# Varying an antibody Fv against the copper chaperone PCu(A)C

Our target is the copper chaperone PCu(A)C from Stappiaceae: MQAEAVGIVVSNAVSPAVAPGIKTAAVYFTLANNSGSDADLVAVQSPAFAMAHFHKTAMADGLMTMEPVAQLSIPQGESVSFAPGSLHVMLMGAKKRFEAGDRFMLTLQFGTGTTLEVPVDVVKPGDMSGGSHDHSSMKMN

Our starting binder is an antibody Fv: VH: QVQLVQSGAEVKKPGASVKVSCKAFGYNFTFHNIHWVRQAPGQGLEWVGWIFPFTGKTRYAQKFQGRVTMTRDTSISTAYMELSRLRSDDTAVYYCARGALNKGAAFDSWGQGTMVTVSS VL: DIQMTQSPSSVSASVGDRVTIACQASQYINSDLNWYQQRPGKAPQLLIYKASSLQSGVPSRFSGSGSGTDFTLTINSLQPEDFATYYCQQGNKTPLTFGGGTKLEIK

Predicted starting complex, target first:
Amino acid sequence: MQAEAVGIVVSNAVSPAVAPGIKTAAVYFTLANNSGSDADLVAVQSPAFAMAHFHKTAMADGLMTMEPVAQLSIPQGESVSFAPGSLHVMLMGAKKRFEAGDRFMLTLQFGTGTTLEVPVDVVKPGDMSGGSHDHSSMKMN
Amino acid sequence: QVQLVQSGAEVKKPGASVKVSCKAFGYNFTFHNIHWVRQAPGQGLEWVGWIFPFTGKTRYAQKFQGRVTMTRDTSISTAYMELSRLRSDDTAVYYCARGALNKGAAFDSWGQGTMVTVSS
Amino acid sequence: DIQMTQSPSSVSASVGDRVTIACQASQYINSDLNWYQQRPGKAPQLLIYKASSLQSGVPSRFSGSGSGTDFTLTINSLQPEDFATYYCQQGNKTPLTFGGGTKLEIK
């Protein structure tokens, strides 16, 4: 399923389910910008969570860390992949438990004030490896 | 029903500042941008900028950068626009407008407008 | 900045007429164009968003078309309450910009 607004397309939006009691979640997707202008992705939120931020994964002394990202610029004609080990949306303060097969909404905000509501599919936790933006993020075998 | 109610008319001298308020009703204030748009008498519409109440993040038209400050108080669902170092060509009706969800950058509800007159 | 050129600047028409208003962007804006109606002494009201989508509560006699750089607003069977000024507005790039307006006068 894709979400689209005025030449901006978000596809393959997924969130790995978390263990009971965990109130955080990560969201991964692909964002393509064919709007005609460079796009700034400036904010994110979800009615299902108290807080939402953009993060990137970094390596320091052999350990993975998460660094906040205030906004992203997506040049006209380009795509950005939110994938494990790189960029993701971090959601905090879940208002209910989400299990594989559930769906929640994510709202992306752009520098023009444009918003895009994105349905996010909750998937099984084993889909945290690379390529989570497509069918490889689904449970198989 | 969605409604934006603005503060009353202001008369200012050149060099002064003005702060206009915009109180939101009937929706979740933190989920929509608030845009500010002005209209000089007998003229068209000019975008000033927006604020996103959830984060407090702002964007301003370059022409107003350095003279405009947009803020909000989420506890009373109110947005503010302050314009400083006023000059006679800042005389206009100032509108707040709500950014629509999933409708591009459309403004789907507008305040009644606040007349700001700058004269010596 | 994206310049929005609106034409005509004014038009006189009779009740029942079909009126077409044009709006041209100085660069490609996809379908990120909105139309507003402003009655004298009142705030603008959204009519059309994303070039062709009708805002809730707006009569079906209003329609919008176009993409890229050339857009139109059409009023089919003009009514007395349609006496107003109409503005287009692009949402593609900041600063968001409006056309100069088209004043619709009833004969």

Let's look at the site. The heavy chain lies across target strands at V42–Q45 and Q109–E117. The light chain meets target V6 and the N34–S37 loop, and both chains reach the target's G111–G113 turn. Numbering is sequential along each chain, with no antibody scheme.

Each step is compared with the best design so far, the current lead. Every structure, and every verdict on whether binding rises, falls or holds, is computed rather than measured.

## Heavy N33L + heavy N102E + light N30D + light D32K

Heavy N33 hydrogen-bonds to the backbone of target G113, and heavy N102 to target T115 and E117. Light N30 bonds to the backbone of target N34, while light D32 rests against target V6.

The predicted binding outlook is strongly negative, so we keep the starting design. The variant has no reliable placement on the target, and we cannot tell which replacement is responsible.

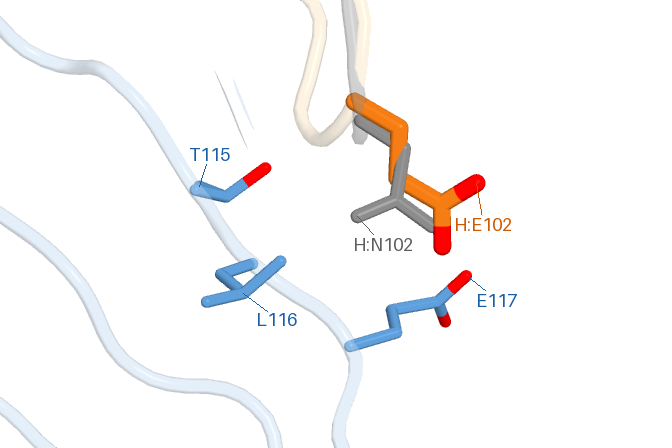
Heavy N102E beside target T115 and E117, with the old side chain gray, the new one orange and target residues blue. Each close-up shows one of several predicted models, with close polar atoms joined by dashes; a bond that most other predictions lack is treated as absent in the text.

## Heavy W50F + heavy L101I + heavy N102H + light S31F

Heavy W50 covers target V42, G111 and G113, bonding to the G111 backbone. Heavy L101 and N102 hold the target's T115–E117 stretch, and light S31 grazes target V6.

As a variant of the current lead, this is predicted to be a far weaker binder, and we drop it. No convincing complex emerges, so the contacts offer no explanation.

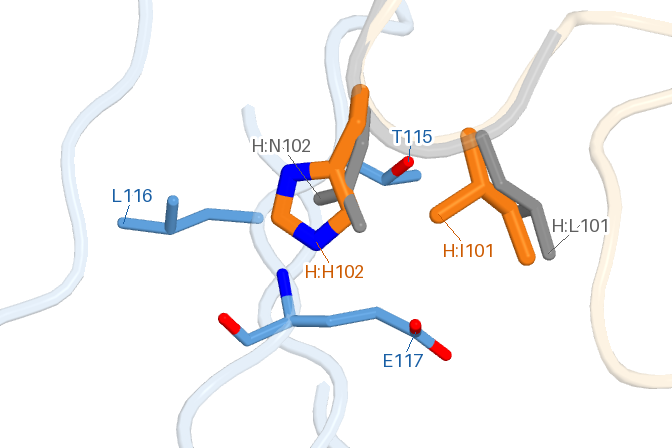
Heavy N102H + heavy L101I beside target T115, L116 and E117.

## Heavy H35Y

Now take heavy H35, which only just reaches target T112 and G113.

Introduced into this binder, H35Y improves predicted binding and gives us a new lead. The tyrosine lies against target G113 and bonds to the backbone there and at T112. Heavy W50 and R59 gain contacts too, although heavy N33 loses its bond to target G113. The longer side chain probably spans a gap that histidine leaves open.

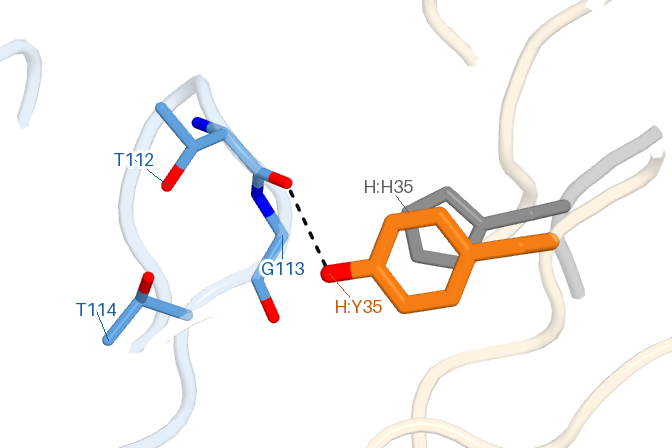
Heavy H35Y beside target T112, G113 and T114.

## Heavy N33V + heavy Y35H + heavy N102E + light S31N

Heavy N33 now bonds to target Q109, and heavy Y35 grips the turn. Heavy N102 still holds target T115 and E117, while light S31 brushes target V6.

This variant is expected to lose a great deal of affinity, so the lead stays. We get no trustworthy structure. Undoing the tyrosine plausibly contributes, but its share is unknown.

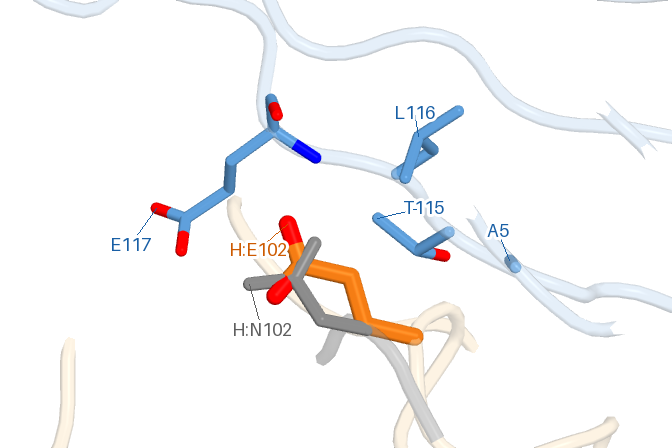
Heavy N102E with target A5, T115 and E117.

## Light D32K

Here we change only light D32, which sits against target V6.

With D32K applied, modelled contact with the target should weaken sharply, and we keep aspartate. There is no dependable bound arrangement to inspect; lysine's length or reversed charge may be at fault. This replacement alone could account for the first step's result.

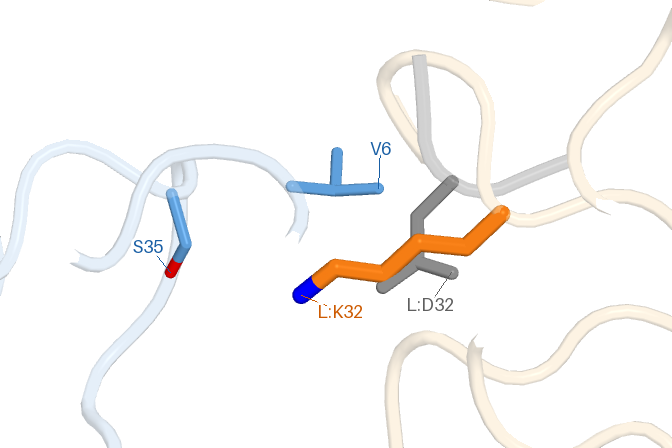
Light D32K near target V6 and S35.

## Heavy W50F + heavy F52L + heavy R59K + heavy N102H

Heavy W50 spreads over the turn, and heavy F52 meets target A43, Q45 and Q109. Heavy R59 forms a salt bridge with target D40, while heavy N102 bonds to target T115 and E117.

The computed outlook for binding is very unfavorable, and we carry nothing forward. The variant finds no clear docking position. It shares heavy W50F and N102H with the second step, but neither is tested alone.

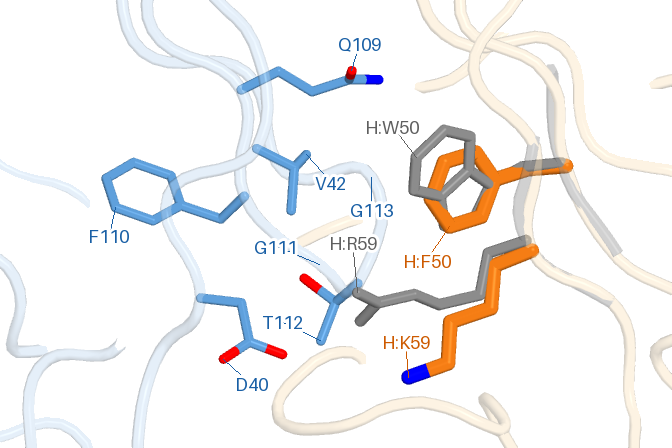
Heavy W50F + heavy R59K near target D40, V42 and G111–G113.

## Heavy N102E

Consider heavy N102 by itself. It pairs backbone to backbone with target T115 and bonds to both the backbone and side chain of target E117.

Compared with the current lead, N102E is a much weaker predicted binder, so asparagine stays. Its new contacts are uncertain, but glutamate would lose the amide's hydrogen-bond donor and bring negative charge beside target E117. That could also explain the earlier combinations containing it.

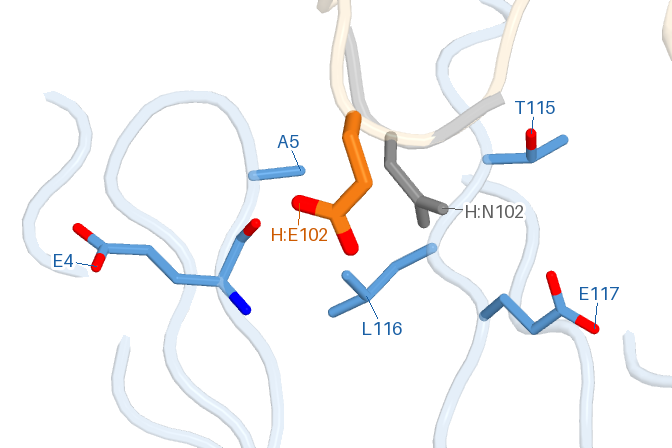
Heavy N102E with target E4, A5, T115 and E117.

## Heavy N33V

We return to heavy N33, which bonds to target Q109 and touches G113.

On its own, N33V improves computed binding, and this becomes the current lead. Valine nestles against both target residues without the hydrogen bond, suggesting that compact nonpolar packing is worth more here. Notice that its benefit was hidden in the fourth step's combination.

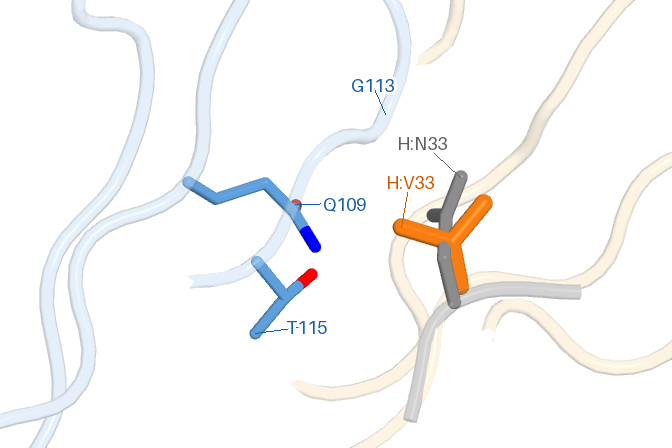
Heavy N33V among target Q109, G113 and T115.

## Heavy W50T + heavy K57Y + heavy R59L + light S31N

Heavy W50 covers target V42 and the turn, and heavy K57 bonds to the backbone of target V42 and A70. Heavy R59 engages target D40 and G111; light S31 skims target V6.

The variant is predicted to gain affinity, and we carry all four replacements forward. Heavy T50 makes no lasting contact, and heavy L59 touches target G111 with the salt bridge gone. Heavy Y57 lies against target V42 and Q71, bonding to the latter, while light N31 remains marginal.

Nearby, heavy F52 shifts toward target V42, and heavy T30 gains a bond to target Q45. This repacking may outweigh the losses, but we cannot credit any single replacement.

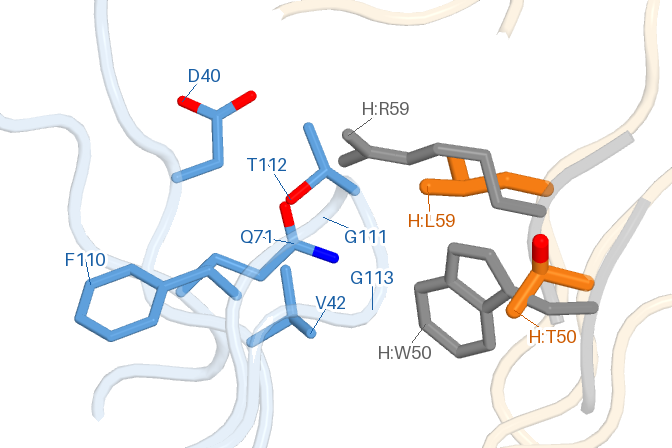
Heavy W50T + heavy R59L near target D40, V42, Q71 and G111.

## Heavy V33L

In the current lead, heavy V33 rests on target G113.

With leucine there, predicted binding should weaken drastically, so we retain valine. No credible complex is available to show why. My reading is that the space against the target backbone accommodates valine or asparagine, but not the bulkier leucine.

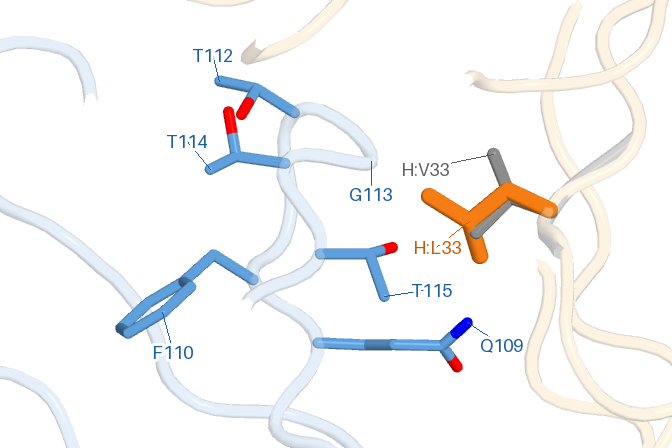
Heavy V33L near target Q109 and T112–T115.

## Heavy F31M

Heavy F31 lies over target Q45, S46, P47 and T107.

The predicted binding outlook is roughly neutral, and the lead is unchanged. Methionine keeps target Q45, P47 and T107, and its backbone bonds to target Q109. Heavy T30 loses its bond to target Q45, and heavy Y57 its packing against target Q71. A flexible hydrophobic side chain can apparently stand in for the ring.

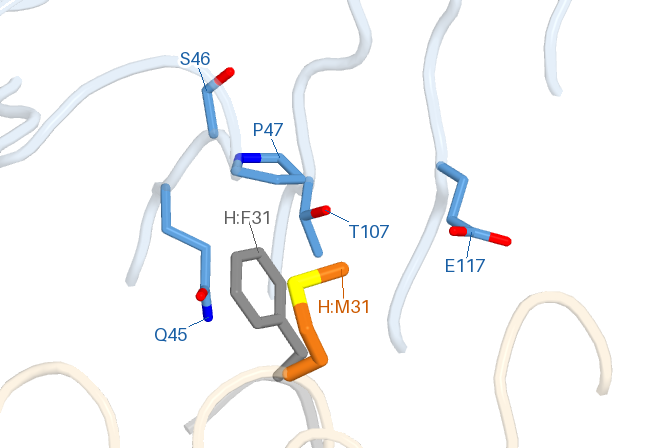
Heavy F31M against target Q45, S46, P47 and T107.

## Heavy Y35S + heavy F54L + heavy L101H + light N31I

Heavy Y35 holds the turn, heavy F54 meets target Q45, and heavy L101 leans on target T115 and E117. Light N31 hardly reaches target V6.

This variant is modelled as a weaker binder than the current lead, and we set it aside. Heavy L54 and H101 preserve their packing, heavy H101 adds a bond to target E117, and light I31 settles against target V6. But heavy S35 loses hold of the turn, and heavy N102 and A105 lose bonds to target E117 and T114, respectively. Those losses probably dominate, though the causes are not separated.

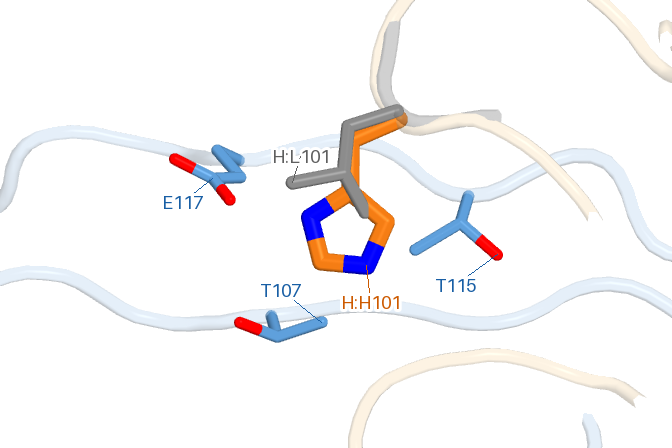
Heavy L101H beside target T107, T115 and E117.

## Heavy F52I

Heavy F52 now spans target V42, Q109, F110, G111 and G113.

Placed in this binder, F52I has little effect on predicted binding, and we keep phenylalanine. Isoleucine touches target A43 and Q109, while heavy T30 and Y57 lose their bonds to target Q45 and Q71, respectively. The contacts don't explain why this costs so little.

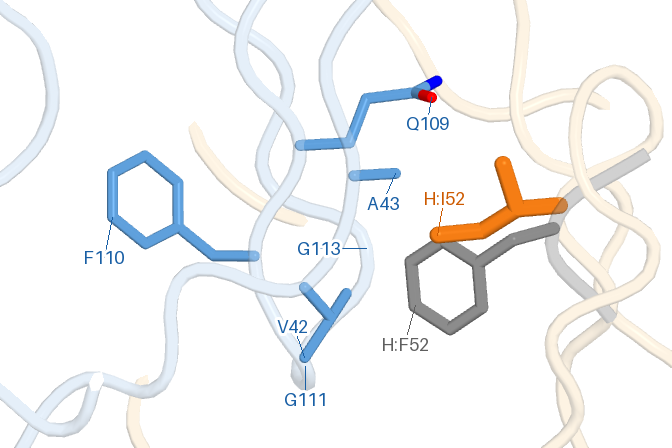
Heavy F52I among target V42, A43 and Q109–G111.

## Heavy F31Y + heavy V33N + light G91L + light N92Q

Heavy F31 covers the patch around target P47, and heavy V33 touches target G113. Light G91 skirts target T112 and T114, while light N92 bonds to target S35 and S37.

The variant is expected to suffer a large loss of affinity, so the lead stands. Its position on the target is unresolved. Giving up valine may hurt, and leucine may crowd the turn, but this step isolates neither.

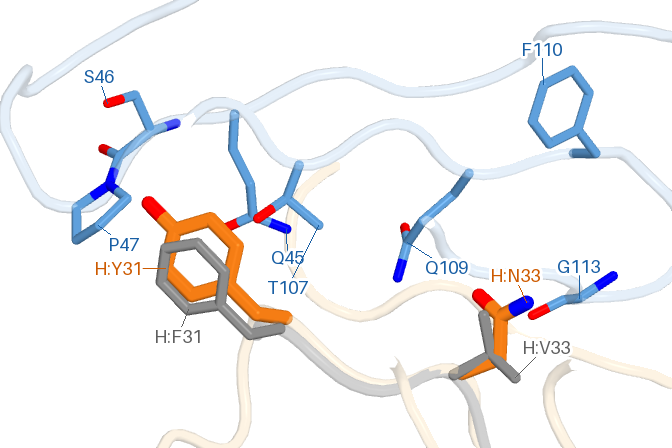
Heavy F31Y + heavy V33N near target Q45, P47, Q109 and G113.

## Heavy N33V + H35Y + W50T + K57Y + R59L + light S31N

These replacements make our best design, which has a confidently modelled interface and is predicted to bind far better than the start: VH: QVQLVQSGAEVKKPGASVKVSCKAFGYNFTFHVIYWVRQAPGQGLEWVGTIFPFTGYTLYAQKFQGRVTMTRDTSISTAYMELSRLRSDDTAVYYCARGALNKGAAFDSWGQGTMVTVSS VL: DIQMTQSPSSVSASVGDRVTIACQASQYINNDLNWYQQRPGKAPQLLIYKASSLQSGVPSRFSGSGSGTDFTLTINSLQPEDFATYYCQQGNKTPLTFGGGTKLEIK

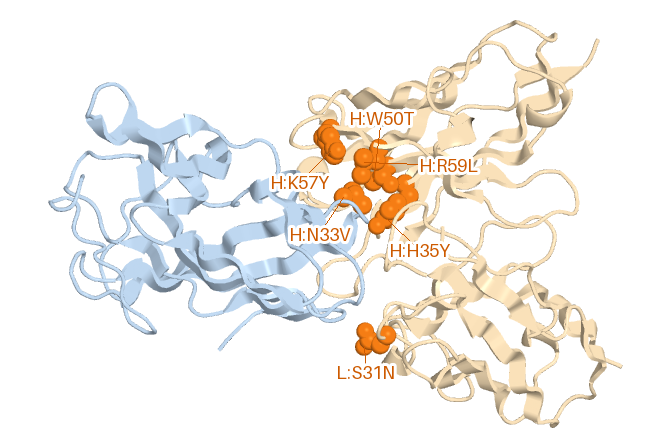
The whole final complex, with the target pale blue, the binder pale orange and side chains that differ from the start as orange spheres.

So what does this target want? At its G111–G113 turn, the predictions favor a tyrosine at heavy 35, long enough to bond to the backbone, and a compact valine at heavy 33. Beside target T115 and E117 they favor the neutral amide of heavy N102, and beside target V6, keeping light D32.

Around target V42 and Q71, they favor heavy T50, Y57 and L59, tested only as a set with light N31. Heavy 31 and 52 are more forgiving: phenylalanine can give way to hydrophobic methionine and isoleucine, respectively.

They argue against leucine at heavy 33, glutamate at heavy 102 and lysine at light 32. Replacements seen only in losing combinations remain open questions, since a helpful change can hide among harmful ones.